User: The target is a PEP-CTERM sorting domain-containing protein from Catenovulum: MKVLNKRIGACAPLVLAASLFWHQSASAGLINNDFANEFDHWNGEVVSYNYLADMDNVASGDITASYVDNFSTSAGSATLTTSFDDENDYWSVVLFQDFTFDIIAPSNSLTLSLDVSYSLTDDFFDYAFVELLDLDDNLAAIDLTSGGAFDVTDWSGVNASIQFGVIDGDFDVFDSITISNLTITETTTDVPEPTSVALLLSGLLLLARQRWLGKTATSANNHTHNKVGV
The starting nanobody, numbered sequentially along its chain, is: QVQLQESGGGLVQPGGSLRLSCAASGSTIRLSIIGWYRQAPGKQREPVAISFPGDYTFYAEPVKGRFTISRDNAQNKVYLQMNSLKPEDTAVYYCWLLPRGSSSSSWGQGTQVTVSS

In silico complex, binder last:
Amino acid sequence: MKVLNKRIGACAPLVLAASLFWHQSASAGLINNDFANEFDHWNGEVVSYNYLADMDNVASGDITASYVDNFSTSAGSATLTTSFDDENDYWSVVLFQDFTFDIIAPSNSLTLSLDVSYSLTDDFFDYAFVELLDLDDNLAAIDLTSGGAFDVTDWSGVNASIQFGVIDGDFDVFDSITISNLTITETTTDVPEPTSVALLLSGLLLLARQRWLGKTATSANNHTHNKVGV
Amino acid sequence: QVQLQESGGGLVQPGGSLRLSCAASGSTIRLSIIGWYRQAPGKQREPVAISFPGDYTFYAEPVKGRFTISRDNAQNKVYLQMNSLKPEDTAVYYCWLLPRGSSSSSWGQGTQVTVSS
């Protein structure tokens, strides 16, 4: 993967390069994956049970700032927490981003990596999940809940959603999930083409030919140059 | 306007099975959270089984291992297969739908399930 610092050229006229300086982490199409800008580009979804009305209510979309007890960031991590108050039980808390995976070269691979931790008060009633799904329903969803590294090479160019959730099946306390170190890494597999070797050999032959025609073309330089020794 | 129509309820003996169906119109279910709640007489409505996009599911503890939720995105339907039914499963069962990005959910009218000898 190219280092973004190399693209920070000295040239001021590249507005696209200035956009890359700003801020938003980007990881193979996923934006703000390190939560450095809190929940920018992330959508929340909260289902609450209202005790008096005896019914569920839902908030969804760009809502994380309105639900500060349920969505938080710290040190490059995002934490989702169920909660309750005198009026409501906020029993399902989900965070998601819809994005398109970058298209990668056919020889390259993609790896999605993340750390997942969770605290559930009752394993029978409560659970946490992390999932990658294909929005066009062409690929099977991947359960990421275990954390670690996942081969997502087949997801090149796919319209996807990554989603994290915590669900409290009884009404009493906090259940939480924390996501950190979420990255998608392209690994390049650059193999010298036979043509590149042929071009190198052709160049060496041309240099040798010049040495035969010119008196100064003596041996000393031919094989050393291969700068190709790099 | 979203509409949900449940079917498949009825009277069944303990140990029996029923399959509930919910047909959705006015919204697609593929990217929606969709599932089943129930309300027994004198009790509050409670979640039973909830399907999230990408086939992730939640089951309430009393039904885990006995009930299975499934989707048919092409027909815009969700099902609840209820096996090993007990008298405690007697309730009105409601289909519930939350479309992605919506600030409101929709409820069906309910279908009665009665488990009695």
């Amino acid at each position: 993967m190219k280092v973004l610092n190399k693209r920070i050229g000295a040239c001021a006229p590249l507005v696209l390069a200035a956009s890359l300086f700003w801020h938003q982490s980007a990881s193979a199409g996923l934006i703000n994956n390190d939560f450095a800008n809190e929940f920018d580009h992330w959508n929340g979804e909260v289902v609450s049970y209202n005790y008096l009305a005896d019914m569920d209510n839902v908030a969804s979309g760009d809502i994380t700032a309105s639900y500060v007890d349920n969505f938080s960031t710290s040190a490059g991590s995002a934490t989702l927490t169920t909660s309750f108050d005198d009026e409501n039980d906020y029993w399902s808390v989900v965070l998601f981003q819809d994005f398109t995976f970058d298209i990668i070269a056919p020889s390259n691979s993609l790896t999605l990596s993340l750390d997942v931790s969770y605290s559930l008060t009752d394993d029978f009633f409560d659970y946490a999940f992390v999932e990658l799904l294909d929005l066009d329903d062409n690929l099977a969803a991947i359960d990421l809940t275990s954390g670690g590294a996942f081969d997502v090479t087949d997801w090149s160019g796919v319209n996807a959603s990554i989603q994290f959730g915590v669900i409290d099946g009884d009404f009493d306390v906090f259940d939480s999930i924390t996501i950190s170190n979420l990255t998608i890494t392209e690994t390049t597999t650059d193999v010298p083409e036979p043509t590149s070797v042929a071009l190198l050999l052709s160049g060496l032959l041309l240099l040798a030919r010049q040495r035969w025609l010119g008196k100064t073309a003596t041996s000393a330089n031919n094989h050393t140059h291969n700068k190709v020794g790099v | 306007q979203v509409q949900l129509q449940e079917s498949g309820g009825g009277l069944v003996q303990p140990g029996g099975s029923l399959r509930l169906s919910c047909a959705a119109s006015g919204s697609t279910i593929r990217l929606s959270i969709i599932g089943w709640y129930r309300q027994a007489p004198g009790k509050q409505r409670e979640p039973v089984a909830i399907s999230f996009p990408g086939d992730y599911t939640f089951y309430a503890e009393p039904v885990k291992g006995r009930f299975t939720i499934s989707r048919d995105n092409a027909q815009n339907k969700v099902y609840l297969q209820m096996n090993s039914l007990k008298p405690e499963d007697t309730a009105v069962y409601y289909c519930w739908l939350l479309p992605r990005g919506s600030s409101s959910s929709s409820w069906g009218q309910g279908t009665q399930v009665t488990v009695s000898s």

Model: Every structure and binding outcome here is computed, not measured.

User: If binder Ile33→Asn is the only change, does binding stay the same?

Model: No, predicted binding increases. In CDR1, Ile33 only grazes target Glu45, whereas Asn33 hydrogen-bonds to it. An amide probably suits that carboxylate better than a hydrocarbon does. The mutation is kept.

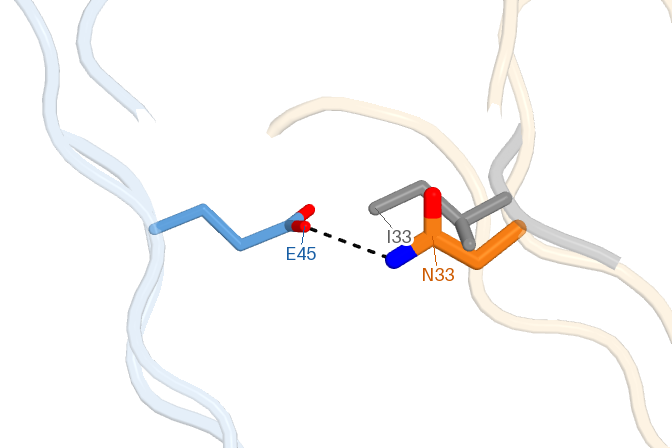
Ile33→Asn beside target Glu45, with the old side chain gray, the new one orange and target residues blue. The close-ups each come from a single predicted structure, whose polar contacts are dashed; the text counts only contacts that most of the models share.

User: Does Asn33→Thr + Leu98→Trp lose or gain affinity against the best design so far?

Model: It gains predicted affinity, and both mutations carry forward. Thr33 gives up the hydrogen bond and makes no lasting contact. In CDR3, Leu98 rests against target Glu45 and Val58, while Trp98 also reaches Val47 and Ser60. The broad indole covering more strand surface is a plausible cause, though the two mutations are not separated.

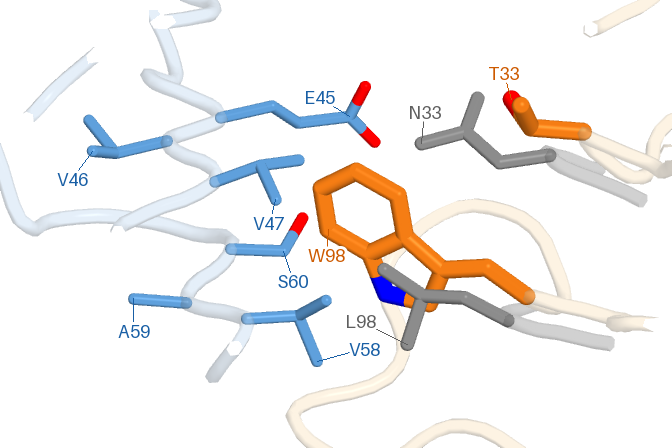
Asn33→Thr + Leu98→Trp with target Glu45, Val47, Val58 and Ser60.

User: True or false: Leu31→Tyr strengthens binding.

Model: False; predicted binding gets far weaker. Leu31 in CDR1 lightly brushes target Leu133 and Leu135. The tyrosine design cannot be placed reliably, so poor room for a larger, more polar ring is only a guess. Leucine stays.

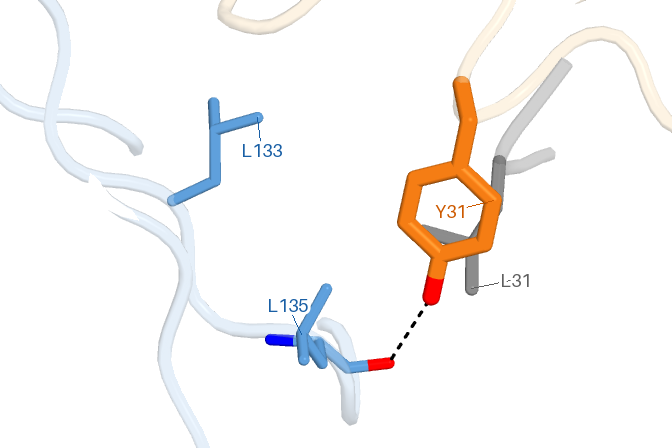
Leu31→Tyr near target Leu133 and Leu135.

User: How does Gly101→Arg affect the thermodynamic favourability of binding?

Model: It goes down sharply in the prediction. Gly101 in CDR3 sits just within reach of target Glu45 and Ser60, and no dependable binding arrangement emerges with arginine. The loop may need glycine's small size or flexibility, and glycine remains.

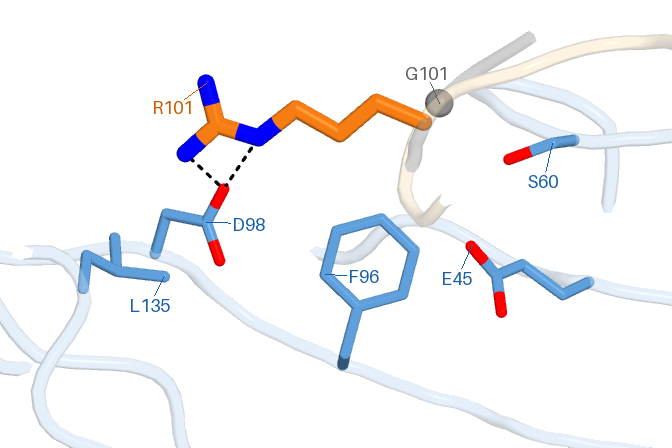
Gly101→Arg with target Glu45, Ser60, Phe96 and Asp98.

User: If Arg100→Ser is the only difference from the best design so far, is binding unchanged?

Model: No, it is predicted to fall steeply. Arg100 in CDR3 lies against target Phe96, forms a salt bridge with Asp98 and hydrogen-bonds to Ser161. The serine design's placement is uncertain, but a short, neutral side chain is unlikely to replace those interactions. Arginine stays.

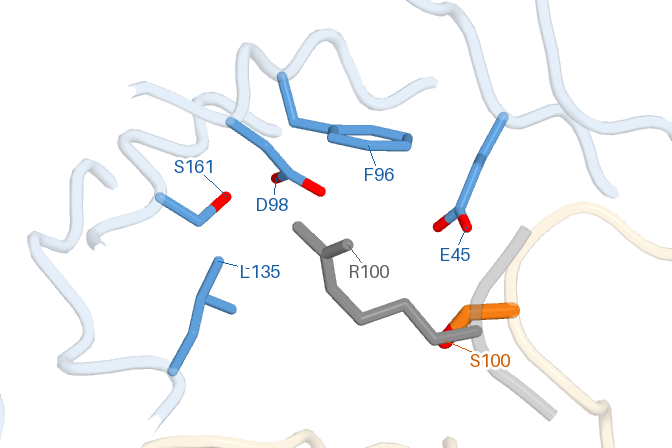
Arg100→Ser laid onto the earlier design's pose, with target Phe96, Asp98 and Ser161.

User: Does Arg100→Lys + Gly101→Phe gain or lose affinity?

Model: It loses a great deal of predicted affinity and is dropped. No trustworthy complex emerges. Lysine keeps the charge that suits target Asp98 but lacks arginine's flat guanidinium group, while phenylalanine adds bulk next door. Either could be responsible.

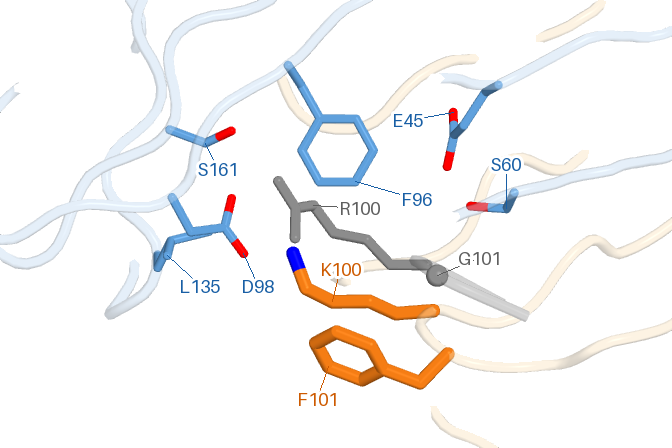
Arg100→Lys + Gly101→Phe laid onto the earlier design's pose, with target Glu45, Ser60, Phe96 and Asp98.

User: True or false: Phe52→His + Ser102→Gly improves binding.

Model: False; modelled binding is much weaker, so neither is kept. Phe52 in CDR2 sits against target Ile167, and Ser102 in CDR3 skims target Ser60. The new contacts are uncertain. Histidine may suit the hydrophobic spot poorly, or glycine may loosen the loop.

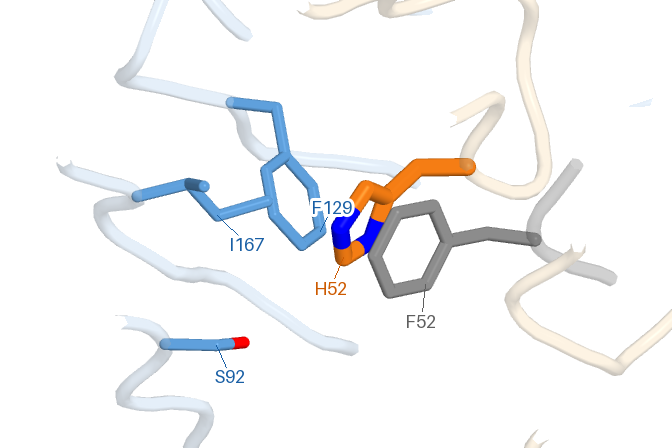
Phe52→His with target Ser92, Phe129 and Ile167.

User: What does Gly54→Arg + Tyr59→Phe do to the favourability of binding?

Model: Predicted favourability goes down, and this CDR2 pair is set aside. Gly54 grazes target Glu131, Leu133 and Ala141, whereas Arg54 leans on target Phe129. Phe59 loses Tyr59's backbone hydrogen bond to target Tyr127. The binder shifts, gaining some contacts but breaking the framework hydrogen bonds from Tyr37 to target Asp56 and from Gln44 to target Tyr49. Those losses may outweigh the gains.

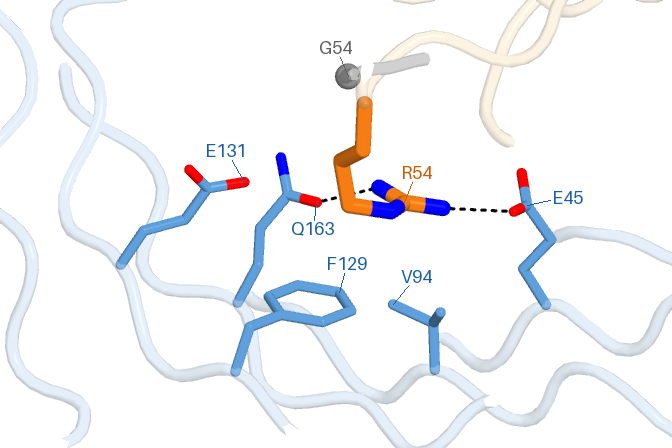
Gly54→Arg, with the old binder laid onto the new pose, near target Phe129, Glu131 and Gln163.

User: With Phe52→Ile alone, does binding remain the same?

Model: No, predicted binding decreases greatly. Ile52 meets target Phe129 and Gln163 instead of Ile167, and the binder moves. Its framework residues Gln44, Glu61 and Lys64 lose interactions with target Tyr49, Phe125 and Phe124, respectively. A large hydrophobic ring may help seat the whole binder, and Phe52 stays.

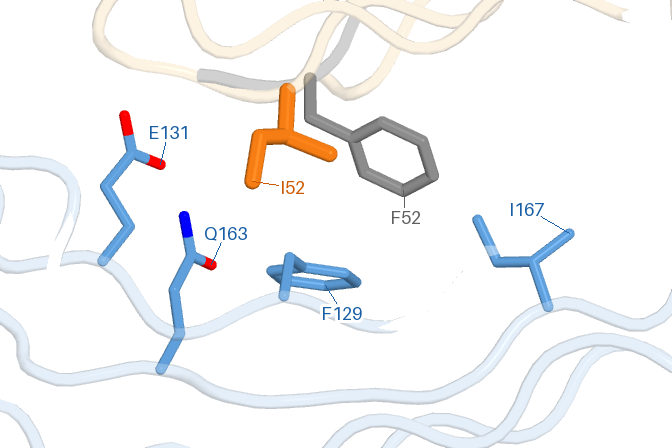
Phe52→Ile with target Phe129, Gln163 and Ile167.

User: Is affinity lost or gained with Tyr56→Phe?

Model: The predicted gain is large, making this the best design so far. Both rings at this CDR2 position nestle against target Tyr127, Phe129 and Ile167, so shedding the hydroxyl probably suits this hydrophobic patch. Elsewhere, binder Phe58 replaces Ile50 against target Trp91, and binder Gln44 leaves target Asp54. The contacts alone do not explain the size of the gain.

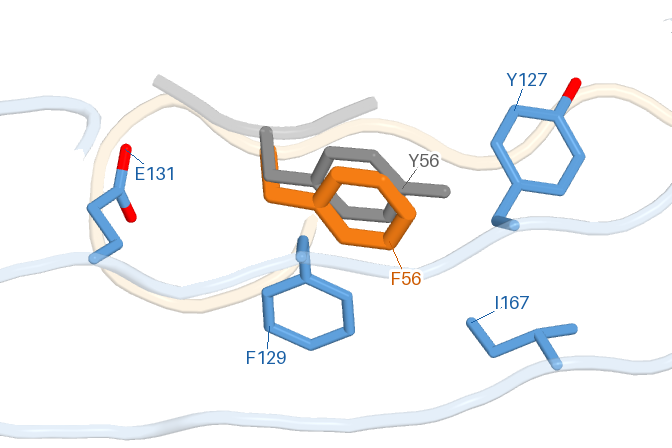
Tyr56→Phe with target Tyr127, Phe129 and Ile167.

User: True or false: Phe52→Trp + Tyr59→Leu tightens binding.

Model: False; predicted binding is essentially unchanged, and the pair is not adopted. Trp52 keeps the contact with target Ile167, and Leu59 keeps the hydrogen bond to target Tyr127. That bond uses the binder's backbone, which may be why a different side chain is tolerated here.

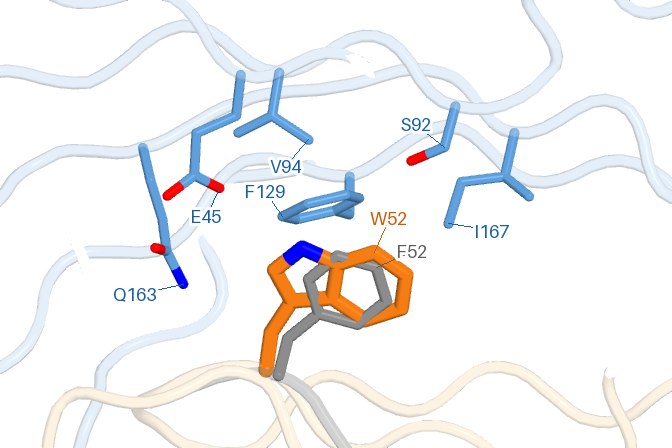
Phe52→Trp with target Val94, Phe129 and Ile167.

User: How does the favourability of binding respond to Phe56→Trp?

Model: It is computed to go down. Trp56 retains target Phe129 but loses Tyr127 and Ile167, and binder Pro47 parts from target Phe171. The larger indole seems to fit this patch less well than a plain phenyl ring, and Phe56 remains.

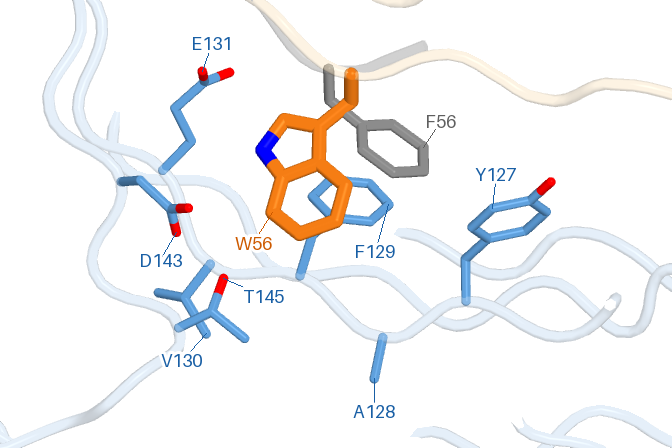
Phe56→Trp with target Tyr127, Phe129 and Glu131.

User: If Gly54→Phe + Asp55→Leu is added to the best design so far, does binding hold steady?

Model: No, predicted binding drops sharply, and both are discarded. Where Gly54 makes only glancing contact, Phe54 presses on target Phe129, Glu131 and Ile167. Leu55 keeps the backbone hydrogen bond to target Glu131, removes a like-charge pairing with it and reaches target Asp143. These changes look helpful, but binder Pro53 loses its backbone bond to target Gln163, and binder Pro47 leaves target Trp91. Added bulk may unsettle CDR2.

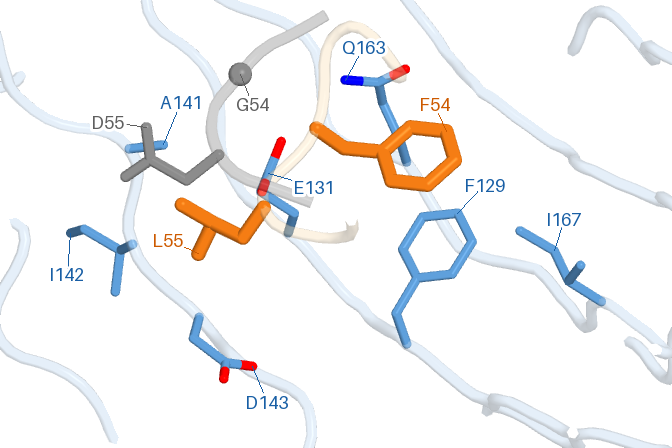
Gly54→Phe + Asp55→Leu with target Phe129, Glu131, Asp143 and Ile167.

User: Does the Arg100→Tyr design lose or gain affinity?

Model: It is predicted to lose heavily, and its position on the target is unresolved. Tyrosine offers a flat face for target Phe96 but no positive charge for Asp98, which may matter. Arg100 is retained.

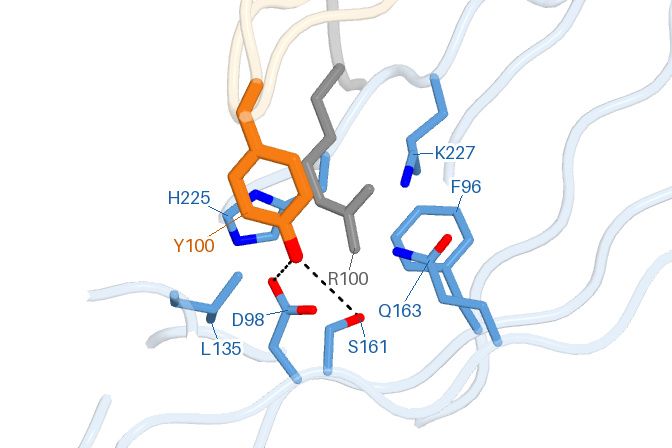
Arg100→Tyr with target Phe96, Asp98 and Ser161.

User: True or false: Gly54→Ala + Trp98→Leu strengthens binding.

Model: False; expected binding is far weaker, and neither carries forward. Leu98 still touches target Glu45 and Val58 but gives up Val47, Ala59 and Ser60. Ala54, like glycine, hardly meets the target, yet neighbouring Pro53 and Asp55 lose their backbone bonds to target Gln163 and Glu131. Either mutation could contribute, and a new salt bridge from binder Arg30 to target Asp137 apparently cannot compensate.

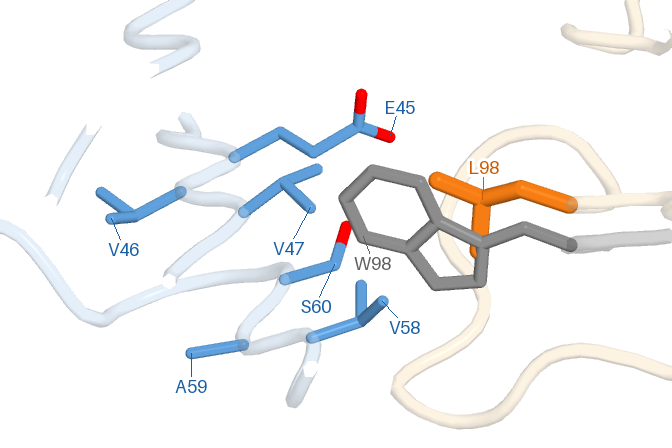
Trp98→Leu with target Glu45, Val47, Val58, Ala59 and Ser60.

User: How is the favourability of binding affected by Gly54→Leu + Arg100→His?

Model: It falls greatly in the prediction, so the pair is dropped. Leu54 makes fuller contact than glycine, against target Glu131, Leu133 and Ala141, but the same two CDR2 backbone bonds disappear. His100 stays on target Phe96 and hydrogen-bonds to Asp98 and Gln163, without arginine's salt bridge or its bond to Ser161. Losses in either loop could explain the fall.

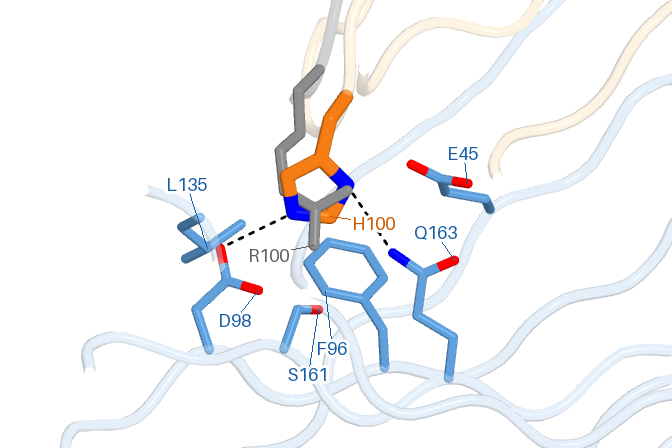
Arg100→His with target Phe96, Asp98, Ser161 and Gln163.

User: Which design is best overall?

Model: The one with Ile33→Thr + Tyr56→Phe + Leu98→Trp, predicted to bind far better than the start: QVQLQESGGGLVQPGGSLRLSCAASGSTIRLSTIGWYRQAPGKQREPVAISFPGDFTFYAEPVKGRFTISRDNAQNKVYLQMNSLKPEDTAVYYCWLWPRGSSSSSWGQGTQVTVSS

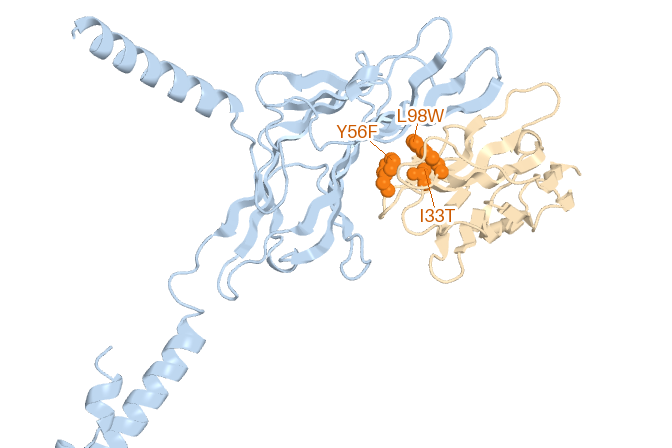
The final complex, with the target pale blue, the binder pale orange and side chains that differ from the start as orange spheres.

User: What does this target want from a binder?

Model: The predictions favour well-sized aromatic rings and a charged anchor. The clearest preferences are phenylalanine at binder position 56, over tyrosine or tryptophan, against target Tyr127, Phe129 and Ile167, and arginine at 100 against target Phe96, Asp98 and Ser161. Binder position 52 suits phenylalanine, or perhaps tryptophan, against target Ile167. Tryptophan at 98 appears useful across target Val47, Val58 and their neighbours, although that evidence comes from paired mutations. Small polar residues appear to suit binder position 33.

The predictions also favour keeping the binder's Leu31, Gly101, CDR2 backbone hydrogen bonds and framework contacts. Gly54 is probably best left alone, though its replacements always come with another mutation. Avoid adding bulk merely to gain local contacts, because designs that do so while losing existing hydrogen bonds in CDR2 are predicted to bind more weakly.